Target, accessory Sec system protein Asp3 from Bacillota: MKNKSWKVVWNEDTFGTYLYGSKIWFHSREDVEFENELMPPGTVIKEWYSKVNYQMMRTEPSLPIIDGESSYHIQVNMSDFESYLIRMVFYDRYENEAGTLIIREPEMDFKCPLKTYSYRVQLINAGGTKMHFHSFVITEKEG

Starting design, a 73-residue minibinder: NIKEKLDKIIEILDAILNILLDALEEVQKYMEKNPGGSAEEQKYYQRLAIIIQIAISIVTRLLIAVIKERKRQ

This is the structural model for those sequences.
């Protein structure tokens, strides 16, 4: 109850969103309906970033800052979870991959890799056609 | 025991899936940066992407199935 918690939503910024053949309804801040019947498996539907974007890209930082070696809990709130993949990709300060992780269950613990400077979260198509995305919540775990 | 074997299978499938996703991203970036490549080269990378996409579908279905079986244990 006393740990820091950050809620991440799908904002209306089209940066990092797969638009080709997609129908997207932003019903509310926490209810985005996405439909696409033509995506191949592995298509990245939406990405979220932890780094502050270059001014020319105009993307709001949407992921919290997290510390290497610290443990966290993630809760994914969406429909049809099994038809999609949530993947985290971690980078060191030289933009080398420091680790990857598939979120295998709607609620899962993870440890942030050592040397992590930034990370992405990817929503990936794995056989779905239509879903509602609400949020994912990252919560600190105390040792 | 079966629980430990299923956990190992999940770990392996997870690792394979991450490799496939990384590979697909690399192929797509290469094709985006080299649109003027020969017709044979473009055809090669398009086929490779399709193969990787099929593999992603298969491994994802296997991972989900094994996770469901693990939960039943």
């Amino acid at each position: 109850m006393k740990n820091k918690s950050w809620k991440v939503v799908w904002n209306e910024d089209t940066f990092g969103t797969y638009l080709y053949g997609s129908k997207i309804w932003f019903h509310s801040r926490e209810d985005v309906e996405f439909e696409n019947e033509l995506m191949p498996p592995g298509t990245v539907i939406k990405e979220w970033y932890s780094k502050v974007n270059y001014q020319m890209m105009r993307t709001e930082p949407s992921l919290p800052i997290i510390d290497g070696e610290s443990s966290y809990h993630i809760q994914v709130n969406m429909s049809d979870f099994e038809s999609y993949l949530i993947r985290m990709v971690f980078y060191d300060r030289y933009e080398n991959e420091a680790g990857t992780l598939i979120i295998r269950e709607p609620e899962m613990d993870f440890k942030c890799p050592l040397k992590t400077y930034s990370y992405r979260v990817q929503l990936i198509n794995a056989g779905g056609t239509k879903m509602h995305f609400h949020s994912f919540v990252i919560t600190e775990k105390e040792g | 025991n079966i629980k430990e074997k299923l956990d190992k299978i999940i770990e392996i499938l997870d690792a394979i899936l991450n490799i496939l996703l990384d590979a697909l991203e690399e192929v797509q970036k290469y094709m985006e940066k080299n649109p003027g490549g020969s017709a044979e080269e473009q055809k090669y990378y398009q086929r490779l992407a399709i193969i990787i996409q099929i593999a992603i579908s298969i491994v994802t279905r296997l991972l989900i199935a094994v996770i469901k079986e693990r939960k039943r244990q």

The site combines a nonpolar strand surface (target Leu85, Ile102 and Ile124) with loops at Pro40–Gly42 and Ala126, and includes the charged Glu82, Arg87, Glu97, Arg104 and Glu105. The binder meets it with two helices. All structures and effects on binding are computed, not measured. Each variant is made from, and compared with, the best design so far, called the incumbent.

## Variant 1

Under D14I+L17M, predicted affinity goes down. In binder helix 1, Ile14 still touches target Ile102 but cannot form the salt bridge that Asp14 makes with Arg104. Met17 keeps leucine's contacts with target Leu85 and Ile102, while binder Thr60 loses Leu85. The missing charge pair is a plausible cause. The starting design remains the incumbent.

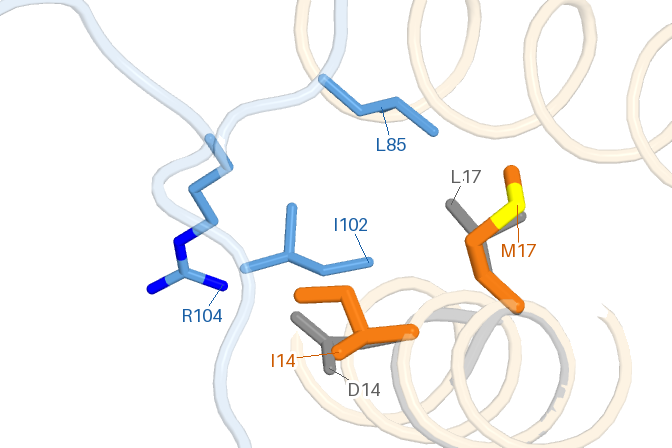
D14I+L17M near target Leu85, Ile102 and Arg104, with old side chains gray, new ones orange and target residues blue. Here and below, any dashes link polar atoms that lie close in one sampled model; a bond that most other predictions lack is treated as absent in the text.

## Variant 2

With D14E+E25R, the binder is predicted to perform about like the incumbent. The longer Glu14 keeps the bridge to target Arg104 and adds a hydrogen bond to the Ile102 backbone. Arg25 removes a like-charge pairing with target Glu47 but replaces a bridge to Arg120 with another such pairing. These effects may cancel, and neither mutation is kept.

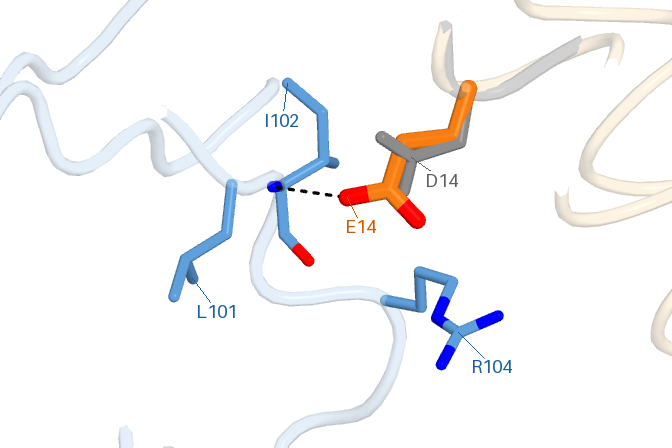
D14E beside target Leu101, Ile102 and Arg104.

## Variant 3

Introducing I10R+L17K sharply decreases predicted affinity, and the pair is dropped. The binder can no longer be placed reliably, so its new contacts are unknown. In the incumbent, Ile10 rests on target Arg104, and Leu17 on target Leu85 and Ile102. Positive charge probably suits neither setting.

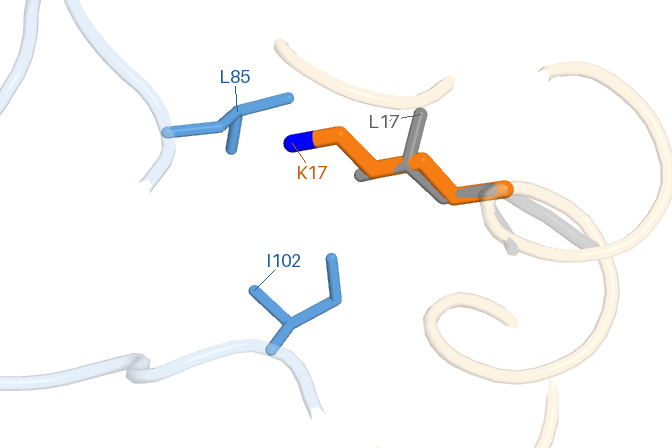
L17K overlaid on the incumbent's pose, with target Leu85 and Ile102.

## Variant 4

Under D22W+T60A, computed affinity falls. Trp22 gives up the salt bridge to target Arg87 and only grazes Arg87 and Glu97. In helix 2, the small Ala60 scarcely reaches target Leu85 and Ala126, which threonine contacts. Either loss could matter, and the incumbent stands.

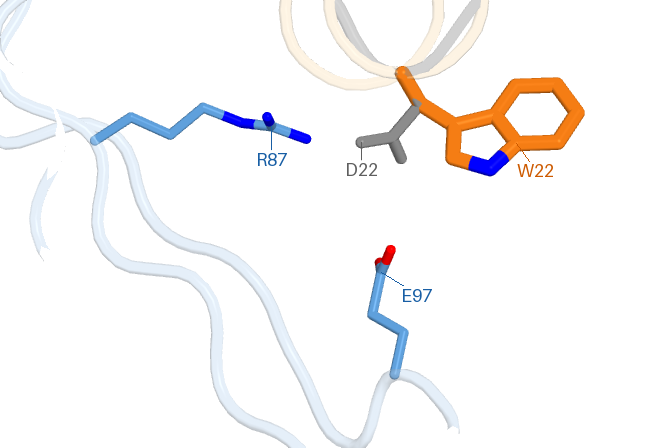
D22W beside target Arg87 and Glu97.

## Variant 5

With Q53T+S57G, the binder is expected to roughly match the incumbent. Thr53 keeps glutamine's contact with target Pro40 and adds Pro41, whereas Gly57, lacking a side chain, largely lets go of that proline. This may be an even trade, and it is not carried forward.

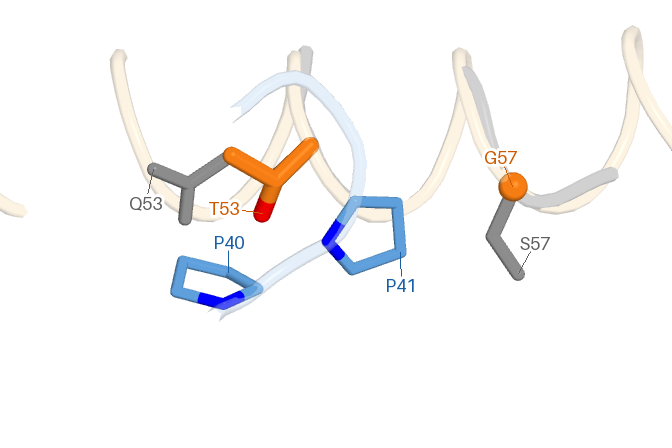
Q53T+S57G against target Pro40 and Pro41.

## Variant 6

Introducing I56P+I64V decreases modelled affinity. Pro56 nearly loses isoleucine's contact with target Pro41 and Gly42, and position 64 switches from target Glu82 to Leu85. Binder Ser57, Thr60 and Arg61 gain interactions with target Pro41, but binder Leu17, Asn18 and Leu21 lose some strand contacts. Proline lacks the amide hydrogen that helices rely on and may distort helix 2. Both mutations are discarded.

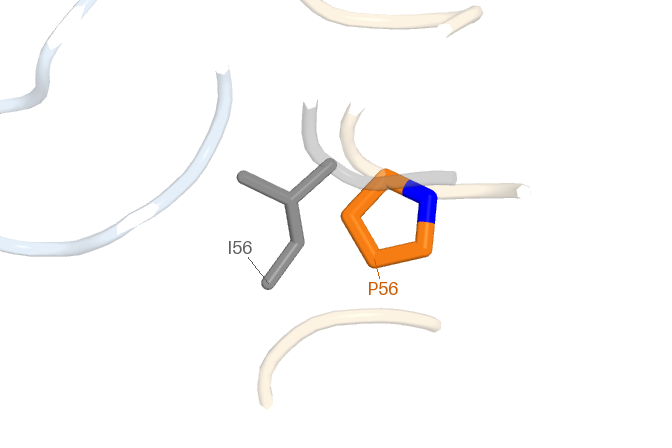
I56P with the old binder overlaid on the new pose and no target residue near enough to draw.

## Variant 7

With D14E+T60W, the binder is predicted to outperform the incumbent. Glu14 again adds a hydrogen bond to the target Ile102 backbone while bridging to Arg104. Trp60 keeps threonine's contacts with target Leu85 and Ala126, reaches Tyr84 and hydrogen-bonds to the Glu82 backbone. The large indole plausibly fills space that threonine leaves open, although neither mutation is tested alone. This variant becomes the incumbent.

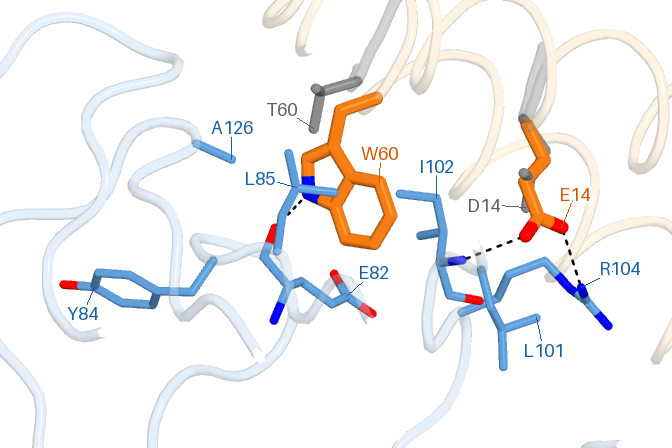
D14E+T60W among target Glu82, Tyr84, Leu85, Leu101, Ile102, Arg104 and Ala126.

## Variant 8

Under I10A+I67V, predicted affinity goes up. Ala10 mostly withdraws from target Arg104, while Val67 keeps isoleucine's contacts with target Arg104 and Glu105. Binder Trp60 gains a hydrogen bond to the target Tyr84 backbone. Smaller side chains may let the helices settle, but the local contacts do not explain the gain. Both mutations are kept.

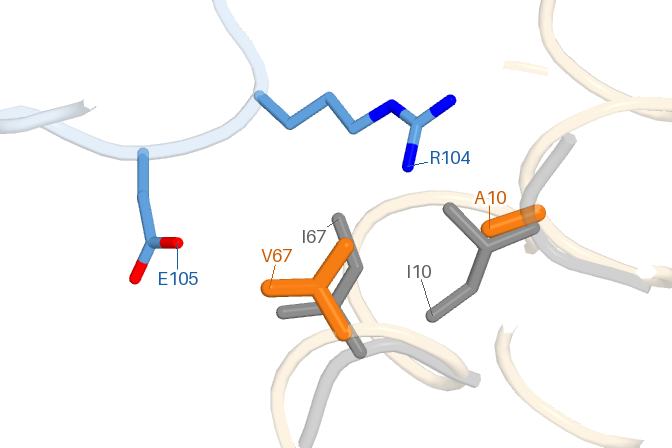
I10A+I67V near target Arg104 and Glu105.

## Variant 9

With A10V+L17E, the binder is predicted to fall far short of the incumbent. Val10 makes no consistent contact. Glu17 still touches target Ile102 but leaves Leu85 and bridges to Arg104. The binder shifts, and its Glu14 loses both packing and hydrogen bonding with target Ile102. A new salt bridge apparently cannot repay placing charge on this nonpolar patch. The variant is set aside.

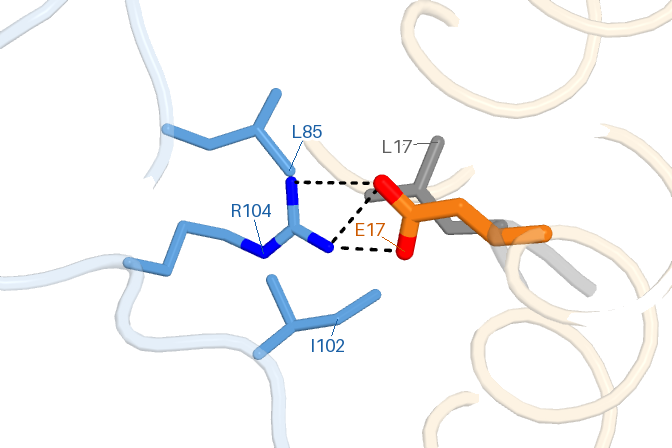
L17E with target Leu85, Ile102 and Arg104.

## Variant 10

Introducing E11K+E14M+L21K greatly decreases computed affinity and leaves the binding geometry uncertain. Judging from the incumbent, Lys11 would put positive charge near target Arg104, and Met14 would forfeit the polar bonds to target Arg104 and Ile102. Lys21 would replace a leucine lying against target Leu85, Arg87 and Ile124. Any of these could contribute, and none is retained.

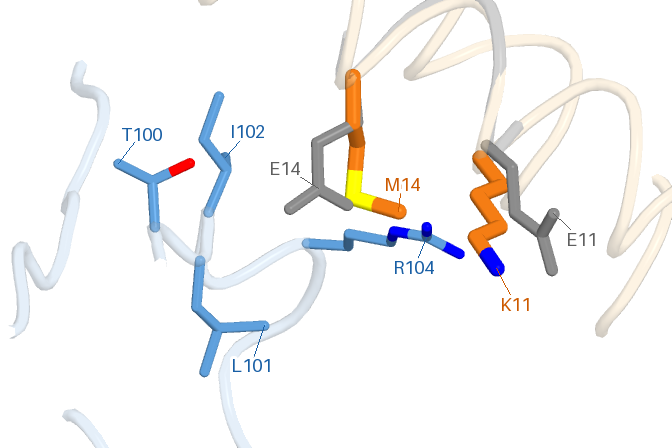
E11K+E14M overlaid on the incumbent's pose, with target Thr100, Leu101, Ile102 and Arg104.

## Variant 11

Under E11D+S57A+I64R, modelled affinity rises. Asp11 forms a salt bridge with target Arg104, which the former glutamate only brushes. Ala57 preserves serine's contact with target Pro41. Where Ile64 simply rests on target Glu82, arginine also pairs with its charge, contacts Phe81 and hydrogen-bonds to the Arg104 backbone. Better charge matching on both helices is a likely explanation, and all three mutations enter the incumbent.

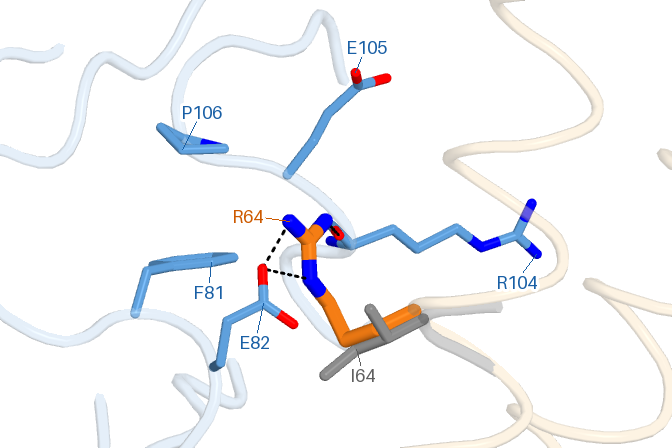
I64R among target Phe81, Glu82, Arg104, Glu105 and Pro106.

## Variant 12

With Q53F+R64N, the binder is expected to underperform the incumbent. Phe53 touches target Pro40 and Pro41, as glutamine does. The short, neutral Asn64 contacts target Glu82 and bonds to its backbone, but loses the salt bridge and the reach to Phe81 and Arg104. Those losses may underlie the decline. The incumbent is unchanged.

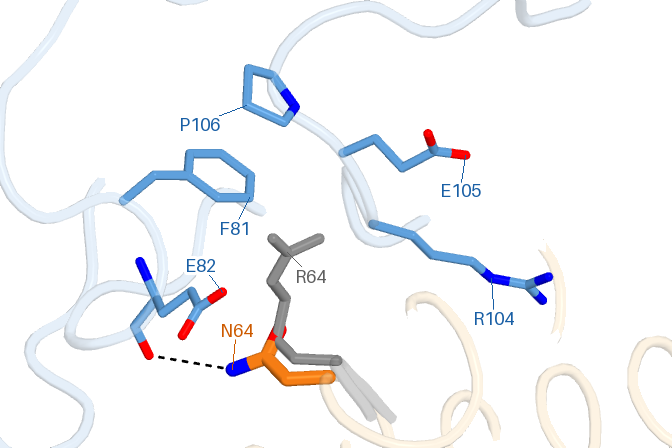
R64N among target Phe81, Glu82, Arg104, Glu105 and Pro106.

## Variant 13

Introducing L17I+A57P leaves predicted affinity essentially unchanged. Position 17 stays aliphatic and exchanges target Ile102 for Leu85. Pro57 keeps target Pro41 and adds Ala126, while binder Ile56 loses target Gly42. The exchanges seem to balance, even with a proline in the helix. Neither mutation is adopted.

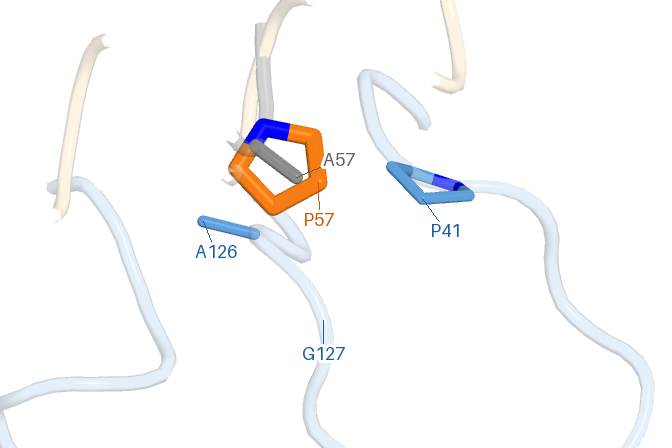
A57P near target Pro41, Ala126 and Gly127.

## Variant 14

Under A10V+L17H, computed affinity drops steeply. Val10 makes fuller contact with target Arg104 than alanine does, and binder Asp11 loses its bridge to that arginine. His17 contacts target Leu85 instead of Ile102. A polar ring on the nonpolar patch, crowding near the arginine, or both may be responsible. The pair is dropped.

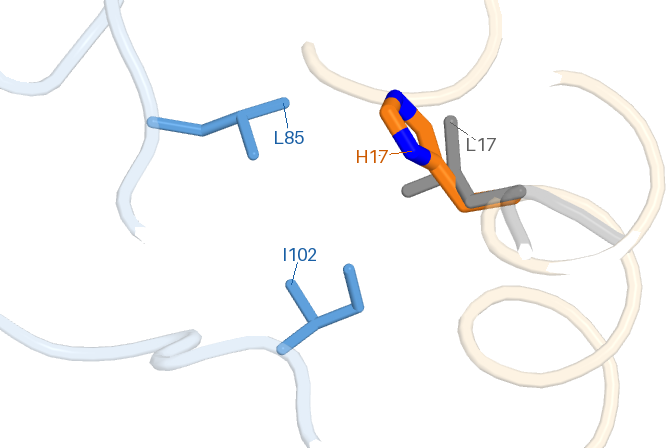
L17H against target Leu85 and Ile102.

## Variant 15

With D7Q+N18Q, the binder is predicted to perform much like the incumbent, which stays. Position 7 only skims target Arg104 before and after. Gln18 reproduces asparagine's hydrogen bonds to target Arg87 and Thr100 and its contact with Ile102, suggesting that either amide fits.

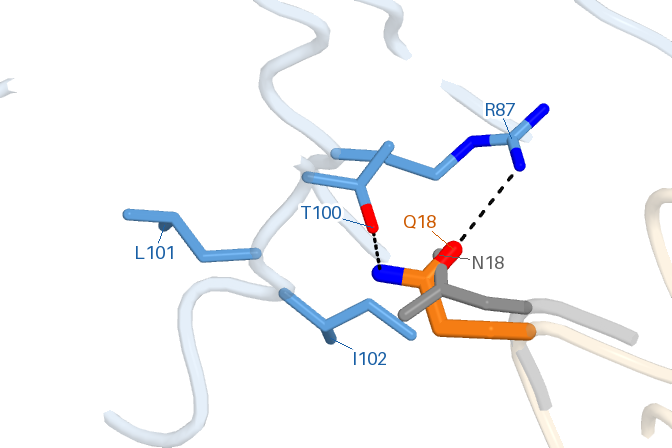
N18Q with target Arg87, Thr100, Leu101 and Ile102.

## Variant 16

Introducing E14D+R64E strongly decreases modelled affinity. The shorter Asp14 keeps the bridge to target Arg104 but loses Leu101 and the Ile102 backbone bond. Glu64 loses arginine's polar bonds and sets an acid against target Glu82, whose bridge to binder Lys68 also disappears. Repulsion and reduced reach probably both contribute. Neither mutation is kept.

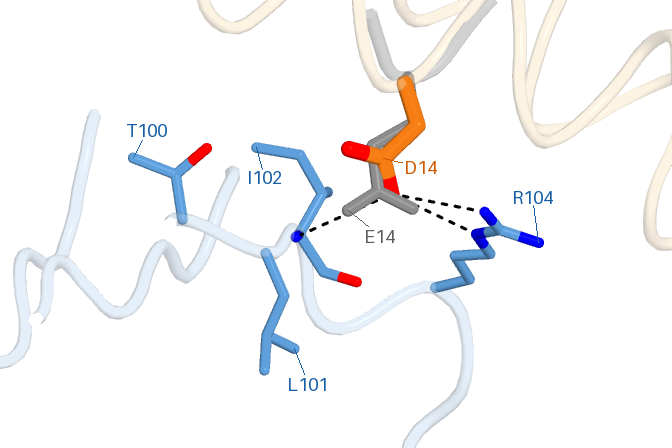
E14D beside target Thr100, Leu101, Ile102 and Arg104.

## Variant 17

Under R64K+K71E, predicted affinity goes down. Lys64 still bridges to target Glu82 but lacks arginine's contacts with Phe81 and the Arg104 backbone. Glu71 turns a bridge with target Glu105 into a like-charge pairing, and binder Lys68 loses its bridge to target Glu82. Both side-chain shape and charge may matter, and the incumbent is retained.

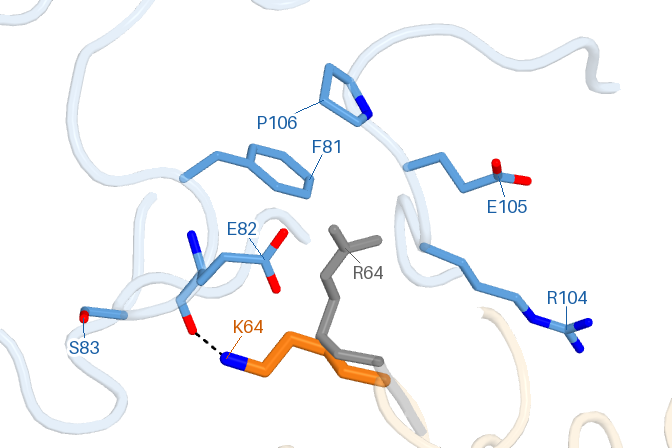
R64K among target Phe81, Glu82, Ser83, Arg104, Glu105 and Pro106.

## The resulting design

Variant 11 is the best overall, carrying I10A+E11D+D14E+S57A+T60W+I64R+I67V. It is predicted to bind far better than the starting design, and its interface is modelled with confidence.

Final sequence: NIKEKLDKIADILEAILNILLDALEEVQKYMEKNPGGSAEEQKYYQRLAIIIQIAIAIVWRLLRAVVKERKRQ

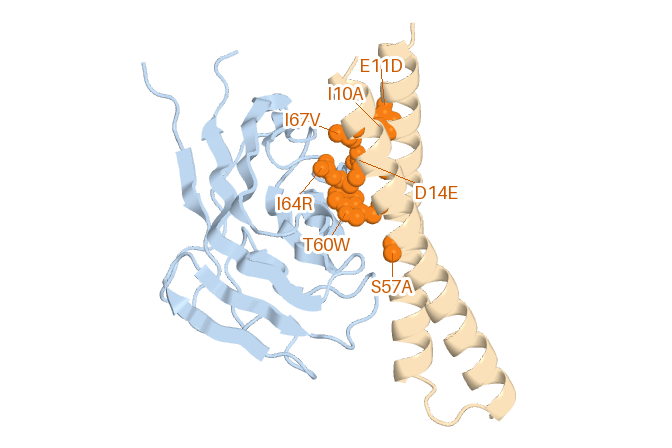
The final complex, with the target pale blue, the binder pale orange and side chains that differ from the start as orange spheres.

## What the predictions favor

Because mutations are always tested in groups, preferences at single positions are inferences. On helix 1, the predictions favor acids at 11 and 14 facing target Arg104, with glutamate at 14 long enough to bond to the target Ile102 backbone. They favor aliphatic residues at 17 and 21 over the strands, an amide at 18 for target Arg87 and Thr100, and an acid at 22 for the same arginine.

On helix 2, they favor tryptophan at 60, spanning target Phe81, Tyr84, Leu85, Ile102, Arg104 and Ala126. Arginine at 64 and lysines at 68 and 71 complement target Glu82 and Glu105. Compact side chains suit binder positions 10 and 67, and position 57 appears tolerant.

The changes to avoid are charged or polar residues at 17, positive charge at 10, 11 or 21, acids at 64 or 71, loss of the acid at 14, and proline at 56.